Client: The target is the bacterial addiction module toxin RelE.

Target sequence: MHIITRKRLEDFAQAHPDARVSLQHWFTIVRKSDYTSFVELRRTFPSADQVGQFTVFNIGGNKFRLIAAIHYNRKKLYIRHILTHTEYDRGTWRT

Starting nanobody, numbered sequentially along the chain: QVQLQESGGGLVQPGGSLRLSCAASGFTGPSIYDYWVRQAPEKGLEWVSTINVSGGTTYYADSVKGRFTVSRDNAKNTLYLQMNSLKPEDAAQYYCAKEVLVSRHTTKEYRGQGTQVTVSS

In silico complex, binder last:
Amino acid sequence: MHIITRKRLEDFAQAHPDARVSLQHWFTIVRKSDYTSFVELRRTFPSADQVGQFTVFNIGGNKFRLIAAIHYNRKKLYIRHILTHTEYDRGTWRT
Amino acid sequence: QVQLQESGGGLVQPGGSLRLSCAASGFTGPSIYDYWVRQAPEKGLEWVSTINVSGGTTYYADSVKGRFTVSRDNAKNTLYLQMNSLKPEDAAQYYCAKEVLVSRHTTKEYRGQGTQVTVSS
């Protein structure tokens, strides 16, 4: 998958150093994969959730959430938000 | 009681090799990923390598690709890291870790105590 953009990962890792390892791990896996569907993606990321048109990943166990828009036919993944678990549960990212 | 125990660290010259082991015990469910992270004294924690437990697919940080090999022995529930062509920048405390699925949307990460790798120039 082509990931758009890596800068959001780097910025979040600077602000939250404890996310760096898990974001590097997530980036490498997703970059090397060409998923055709959410069902196929869940074989790699069993905890992933589909919320409307977004896919939500667990990062660092349950500490962070990465929210992406995935265009499976074009093999592109757009990073919309990277949030702490608390920020995610507040739901403001939906608006 | 869940436990991860790393071993195989030590002192090696540049260009040398080491093999790290991580013995896992007390885990009741399958992990999704087993992986290695490292921490150098003046650096934060750095991801090194991952193996996907279900598919056996391996992943490497660019800094170690071609030099390090991650593997598992499922019968022994043991994770390995073969480190070749070691450089001074590889000197760090190496930790093994497991990510385990605990519910449909929730995972938990476990990390061991670490083993020290020193590369003497």
């Amino acid at each position: 998958m082509h990931i758009i953009t890596r800068k959001r990962l780097e910025d979040f890792a600077q602000a939250h150093p404890d996310a760096r390892v898990s974001l590097q791990h997530w980036f490498t896996i997703v970059r090397k994969s060409d998923y055709t569907s959410f069902v196929e993606l869940r074989r790699t990321f069993p905890s992933a959730d589909q919320v409307g048109q977004f896919t939500v990943f667990n990062i660092g166990g349950n500490k962070f959430r990465l929210i992406a828009a995935i265009h499976y036919n074009r093999k592109k993944l757009y990073i919309r938000h990277i949030l702490t678990h608390t920020e995610y549960d507040r739901g403001t990212w939906r608006t | 009681q869940v436990q991860l125990q790393e071993s195989g660290g030590g002192l090696v010259q540049p260009g040398g090799s080491l093999r790290l082991s991580c013995a896992a015990s007390g885990f009741t469910g399958p992990s999704i990923y087993d992986y290695w992270v490292r921490q150098a004294p003046e650096k934060g924690l750095e991801w090194v390598s991952t193996i996907n437990v279900s598919g056996g697919t391996t992943y490497y940080a660019d800094s170690v690709k071609g030099r390090f090999t991650v593997s598992r022995d499922n019968a022994k529930n043991t994770l390995y890291l073969q480190m070749n062509s070691l450089k001074p920048e590889d000197a760090a405390q190496y930790y093994c870790a497991k990510e385990v699925l605990v519910s449909r949307h929730t995972t938990k990460e476990y990390r061991g105590q670490g083993t020290q790798v020193t590369v003497s120039s």

Consultant: Each effect reflects how a structure prediction rates the interface, so structures and outcomes alike are computed, not measured.

Client: What does Thr107→Ser in the binder's CDR3 do?

Consultant: It ranks about level with the start, which remains the working design. Threonine rests against the target's Gly61 and hydrogen-bonds to its backbone. Serine, a methyl group smaller, instead makes a backbone-to-backbone hydrogen bond with the target's Asn62, which may make up for the loss.

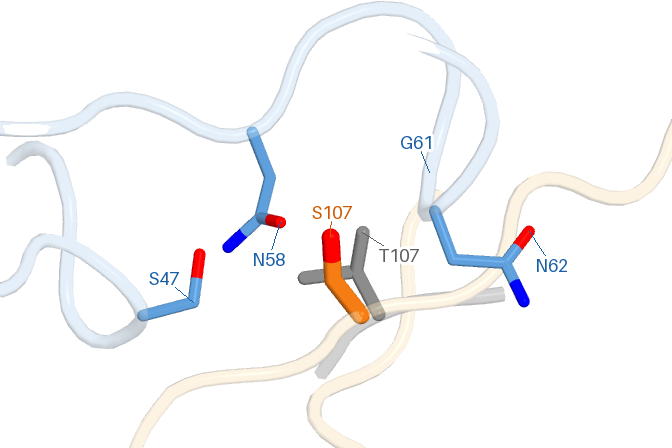
Thr107→Ser near the target's Gly61 and Asn62, with the old side chain gray, the new one orange and target residues blue. Here and below, any dashes link polar atoms that lie close in one sampled model; the text goes by what most predictions agree on, which may be fewer bonds.

Client: And Thr50→Ser, in CDR2?

Consultant: This variant scores above the start and becomes the working design. Threonine both presses against the target's His25 and hydrogen-bonds to it, while serine keeps only the bond. The binder's His105 also gains a hydrogen bond to the backbone of the target's Ala48. The hydroxyl seems to be the useful part, and removing the methyl may let the surfaces settle together.

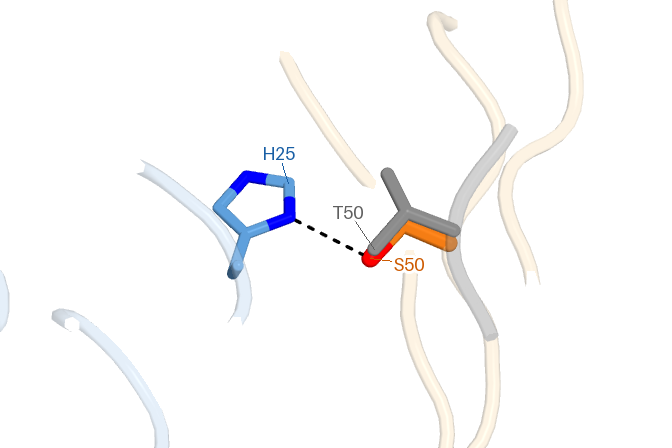
Thr50→Ser beside the target's His25.

Client: How does His105→Leu in CDR3 fare?

Consultant: Predicted binding is essentially unchanged, so histidine stays. Leucine gives up the hydrogen bonds to the target backbone at Ser47 and Ala48, but still lies against the target's Asp49 and bonds through its own backbone to Asn58. That suggests the histidine's polar contacts are replaceable.

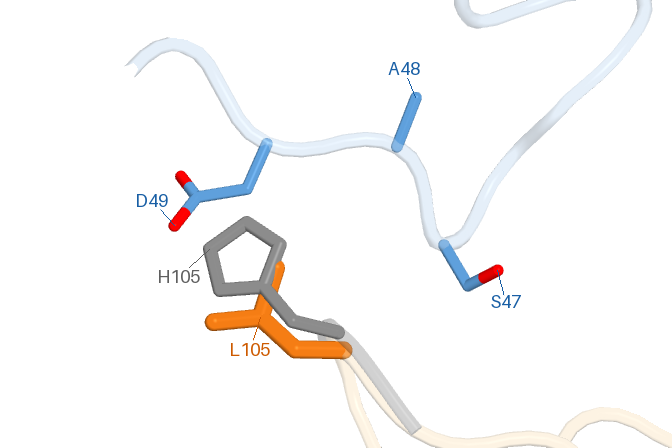
His105→Leu with the target's Ser47, Ala48 and Asp49.

Client: What about Tyr33→Leu in CDR1?

Consultant: It ranks far worse and is dropped. Tyrosine lies across His25 and Ile29 on a target helix and hydrogen-bonds to the backbone of the target's Thr44. Leucine retains only the His25 contact. Although hydrophobic, it probably lacks the reach and flat face to cover this patch.

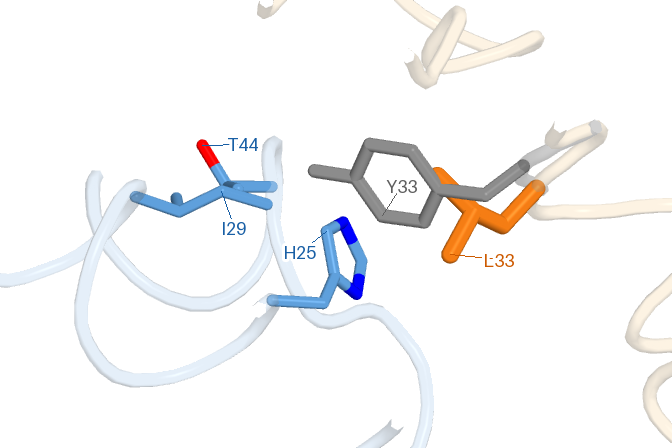
Tyr33→Leu with the target's His25, Ile29 and Thr44.

Client: And Tyr33→Lys at the same position?

Consultant: Predicted binding is weaker, so tyrosine remains. Lysine reaches the target's Ile29 and the Thr44 backbone but leaves His25, which the binder's Tyr35 and Ser50 now lean on. The binder's Trp47 also loses its packing against the target's Val21 and Gln24, as does the binder's Tyr59 against Thr28. Keeping the hydrogen bond apparently does not compensate for losing the ring.

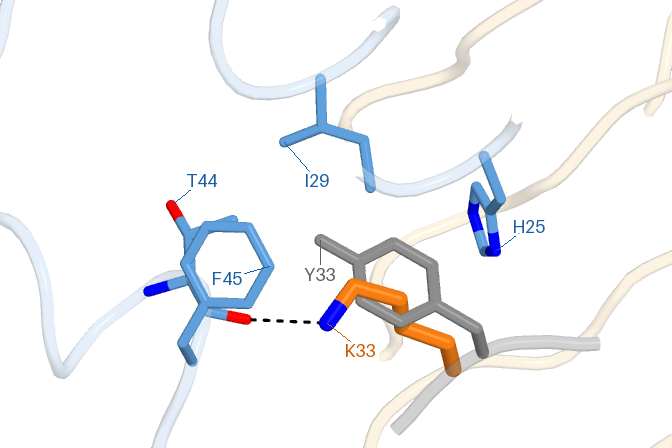
Tyr33→Lys among the target's His25, Ile29, Thr44 and Phe45.

Client: What happens with Asn52→His in CDR2?

Consultant: The substitution is expected to help, and it joins Ser50 in the working design. Asparagine has no consistent contact with the target. Histidine hydrogen-bonds to the backbone of the target's Arg43 and sits against Thr44. Its larger, polar ring plausibly bridges a gap at the end of that helix.

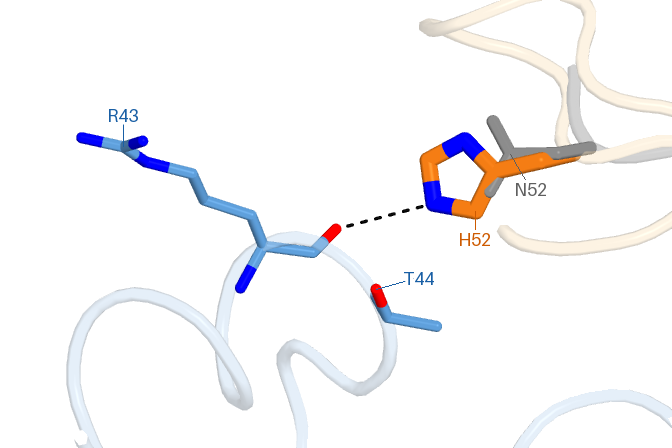
Asn52→His beside the target's Arg43 and Thr44.

Client: How about Tyr59→Ser, also in CDR2?

Consultant: That scores below the working design and is set aside. Tyrosine rests on the target's Ile29 and Lys32, whereas serine only grazes Thr28 and Ile29. The hydrogen bond to the target's Thr44 backbone also passes from the binder's Tyr33 to its His52. The likely cost is the helix surface that a small side chain leaves uncovered.

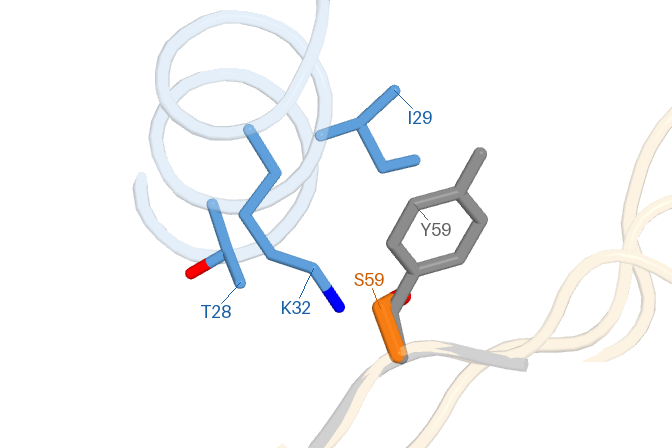
Tyr59→Ser with the target's Thr28, Ile29 and Lys32.

Client: What comes of Thr106→Ser in CDR3?

Consultant: The ranking hardly moves, and threonine is kept. It sits against the target's Asn62, while serine merely brushes Ser47, Asn58 and Asn62. The binder's Arg104 also comes near the target's Arg42, another positive charge. Neither the looser contact nor the possible repulsion appears to count for much.

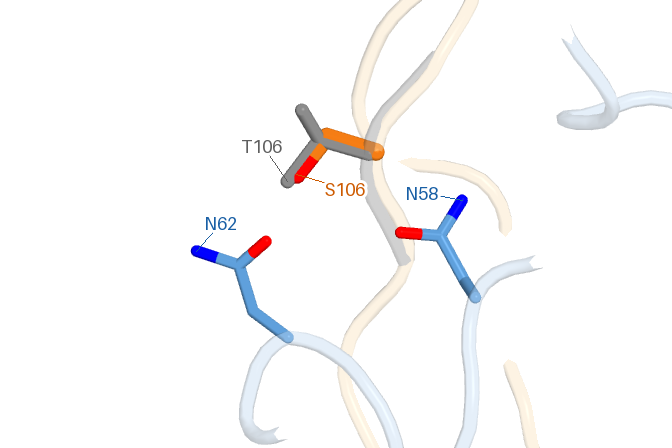
Thr106→Ser near the target's Asn58 and Asn62.

Client: Back in CDR1, what does Tyr33→Trp do?

Consultant: It scores about the same as the working design, which keeps tyrosine. Tryptophan preserves the contacts with the target's His25 and Ile29 and the Thr44 backbone bond, and adds packing against Thr44. The binder's His52 gains a bond to that backbone too, but its His105 loses those to the target's Ser47 and Ala48. A larger aromatic ring seems to fit, with gains and losses perhaps cancelling.

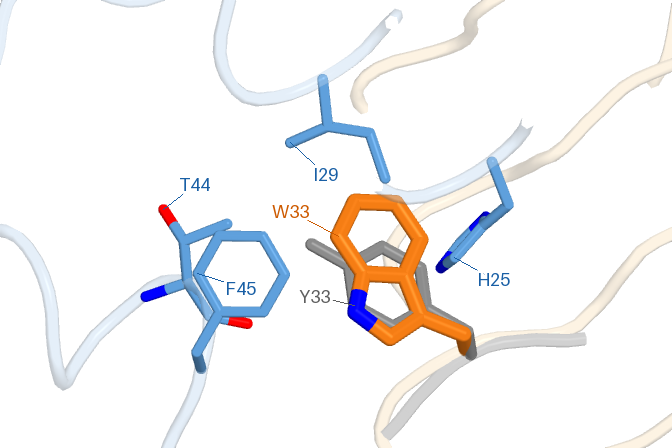
Tyr33→Trp among the target's His25, Ile29, Thr44 and Phe45.

Client: And Glu99→Met in CDR3?

Consultant: This one is expected to hurt and is not carried forward. Glutamate only skims the target's His25 and Asn58, and methionine makes no lasting contact, so direct interactions explain little. Elsewhere, the binder's Val37 comes off the target's Val21, and its Trp47 and His105 lose hydrogen bonds to the target's Gln24 and Ser47, respectively. The binder's Ser50 and His52 gain contacts, apparently too little to compensate. Glutamate may help set how the binder sits.

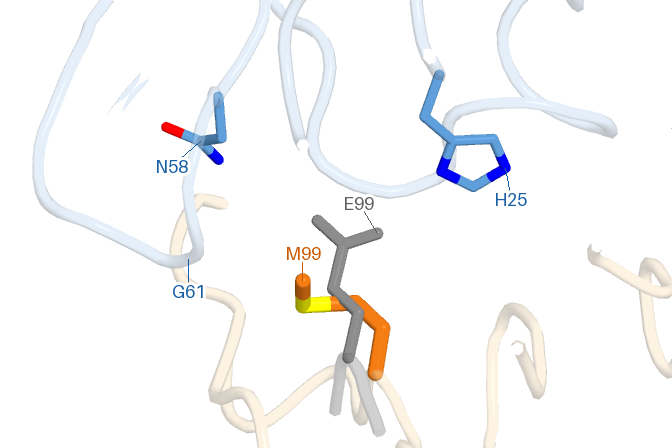
Glu99→Met with the target's His25, Asn58 and Gly61.

Client: What does Tyr33→Lys do now that the binder carries His52?

Consultant: It scores far below the working design and is discarded. Here lysine touches the target's His25 but loses Ile29 and the Thr44 backbone bond. The binder's Ser50 gains packing against His25, while its His52 and Thr107 lose bonds to the target backbone at Arg43 and Asn62. In both backgrounds lysine covers only part of the patch that the ring spans, which may explain both results.

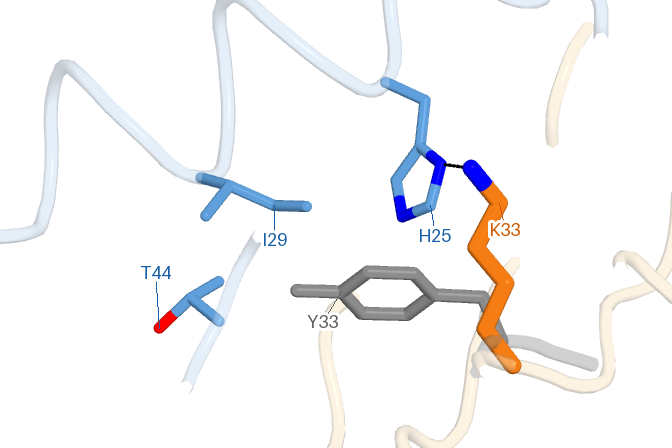
Tyr33→Lys with the target's His25, Ile29 and Thr44.

Client: How does Arg104→Gly in CDR3 compare?

Consultant: There is no real change in predicted binding, so arginine stays. It has only glancing contact with the target's Arg42, Pro46 and Ser47, and glycine still brushes Pro46 and Ser47. The long, charged side chain seems to contribute little.

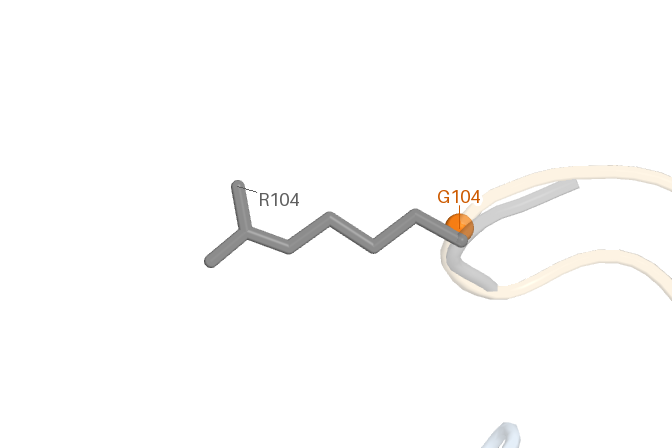
Arg104→Gly, with no target residue close enough to be drawn.

Client: What about Ile32→Met in CDR1?

Consultant: The variant ranks worse, and isoleucine is retained. Both side chains lie against the target's Pro46, so the contacts do not explain the difference. Possibly the stiffer, branched isoleucine fits the proline ring more snugly than flexible methionine.

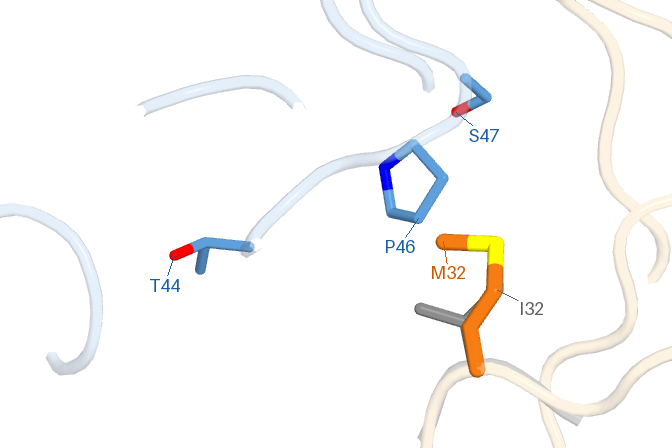
Ile32→Met near the target's Thr44, Pro46 and Ser47.

Client: And Tyr59→His in CDR2?

Consultant: Weaker binding is predicted, so the working design stands. Histidine holds on to the target's Ile29 but not Lys32. As with serine here, the binder's His52 takes over from its Tyr33 in bonding to the target's Thr44 backbone. A smaller, more polar ring is probably a poorer cover for this helix.

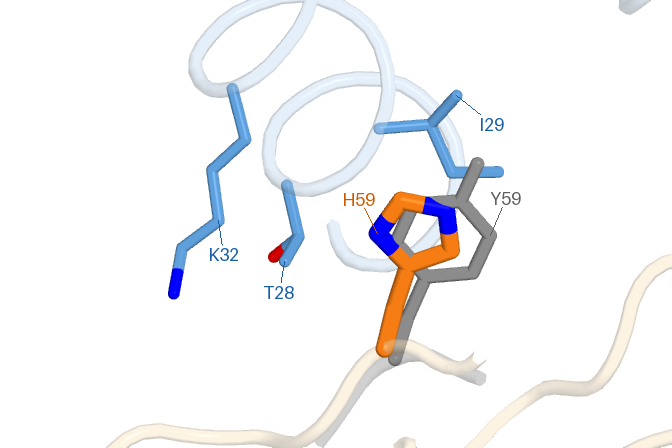
Tyr59→His with the target's Thr28, Ile29 and Lys32.

Client: What is the effect of Tyr33→Phe in CDR1?

Consultant: Predicted binding is stronger, and Phe33 enters the working design. Without the hydroxyl, the bond to the target's Thr44 backbone goes, but the ring still spans His25 and Ile29 and now meets Phe45. The binder's His105 loses its bond to the target's Ala48. Together with leucine, lysine and tryptophan, this suggests a largely nonpolar site that values an aromatic ring above the hydrogen bond, which may not repay the cost of taking a hydroxyl out of water.

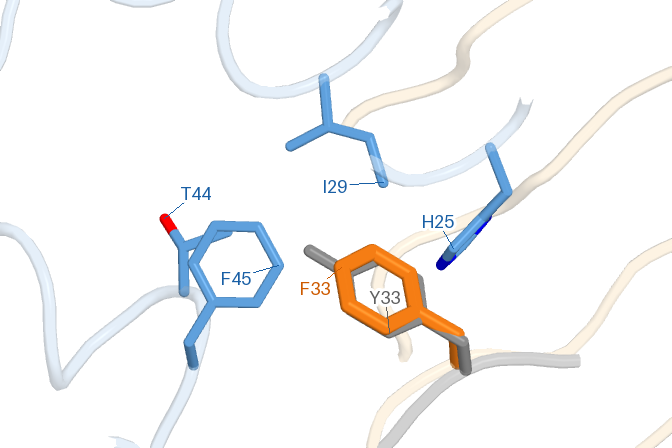
Tyr33→Phe among the target's His25, Ile29, Thr44 and Phe45.

Client: How does Arg104→Pro in CDR3 do?

Consultant: It ranks on a par with the working design and is not adopted. Proline, like arginine, only skirts the target's Arg42, Pro46 and Ser47. Since flexible glycine and rigid proline are both tolerated, the interface seems to ask little of this position.

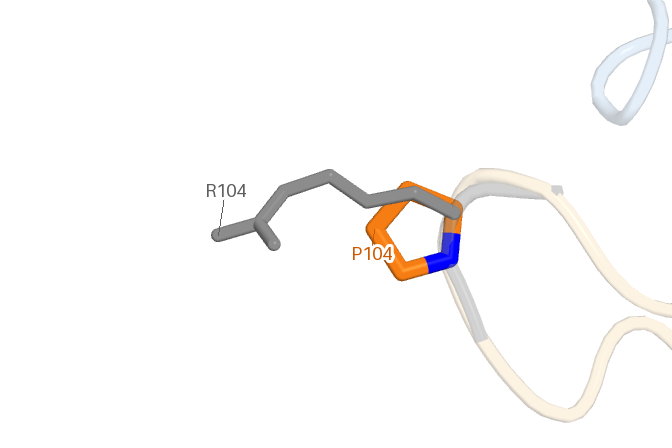
Arg104→Pro, with no target residue near enough to appear.

Client: And Tyr59→Asp in CDR2?

Consultant: It scores below the working design, so tyrosine stays. Aspartate forms a salt bridge with the target's Lys32 but gives up the packing against Ile29. A surface charge pair competes with water and may be worth less than that nonpolar contact. Serine, histidine and aspartate all point to a preference for a large ring here.

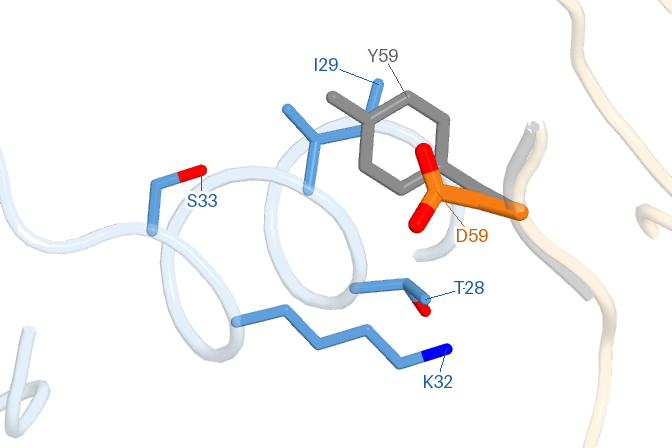
Tyr59→Asp with the target's Thr28, Ile29, Lys32 and Ser33.

Client: Which design comes out best overall?

Consultant: The one combining Thr50→Ser, Asn52→His and Tyr33→Phe. It ranks far better than the start, and its interface is predicted with confidence.

Final sequence: QVQLQESGGGLVQPGGSLRLSCAASGFTGPSIFDYWVRQAPEKGLEWVSSIHVSGGTTYYADSVKGRFTVSRDNAKNTLYLQMNSLKPEDAAQYYCAKEVLVSRHTTKEYRGQGTQVTVSS

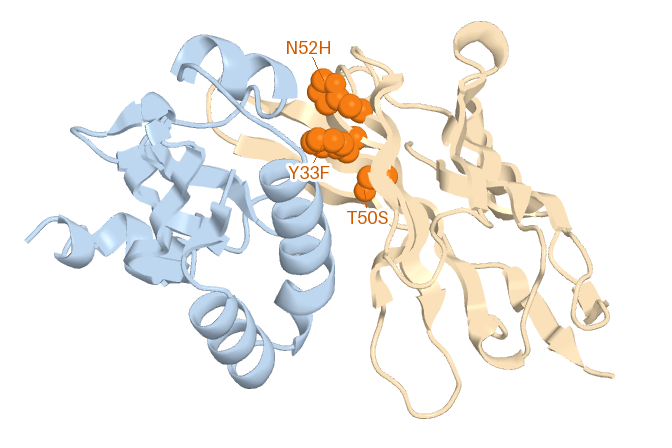
The whole final complex, with the target pale blue, the binder pale orange and the side chains changed by Tyr33→Phe, Thr50→Ser and Asn52→His as orange spheres.

Client: So what does this target want from a binder?

Consultant: The predictions favor aromatic cover for the target helix bearing His25 and Ile29. The binder's Phe33 spans those residues and reaches the target's Phe45, while its Tyr59 also lies on Ile29. The binder's framework residues Val37 and Trp47 meet the same helix, though no variant tests them.

Nearby, they favor a small hydroxyl side chain at binder position 50 to bond with the target's His25, histidine at 52 to engage the target backbone at Arg43 and Thr44, and isoleucine at 32 against the target's Pro46. In CDR3, Leu101 and residues 105 to 107 contact the target's loops. The single substitutions tried at 104 to 107 make little difference, so that stretch appears to allow some freedom.

The predictions argue against leucine or lysine at binder position 33, smaller polar or charged residues at 59 even when a salt bridge results, and methionine in place of the binder's Ile32 or Glu99.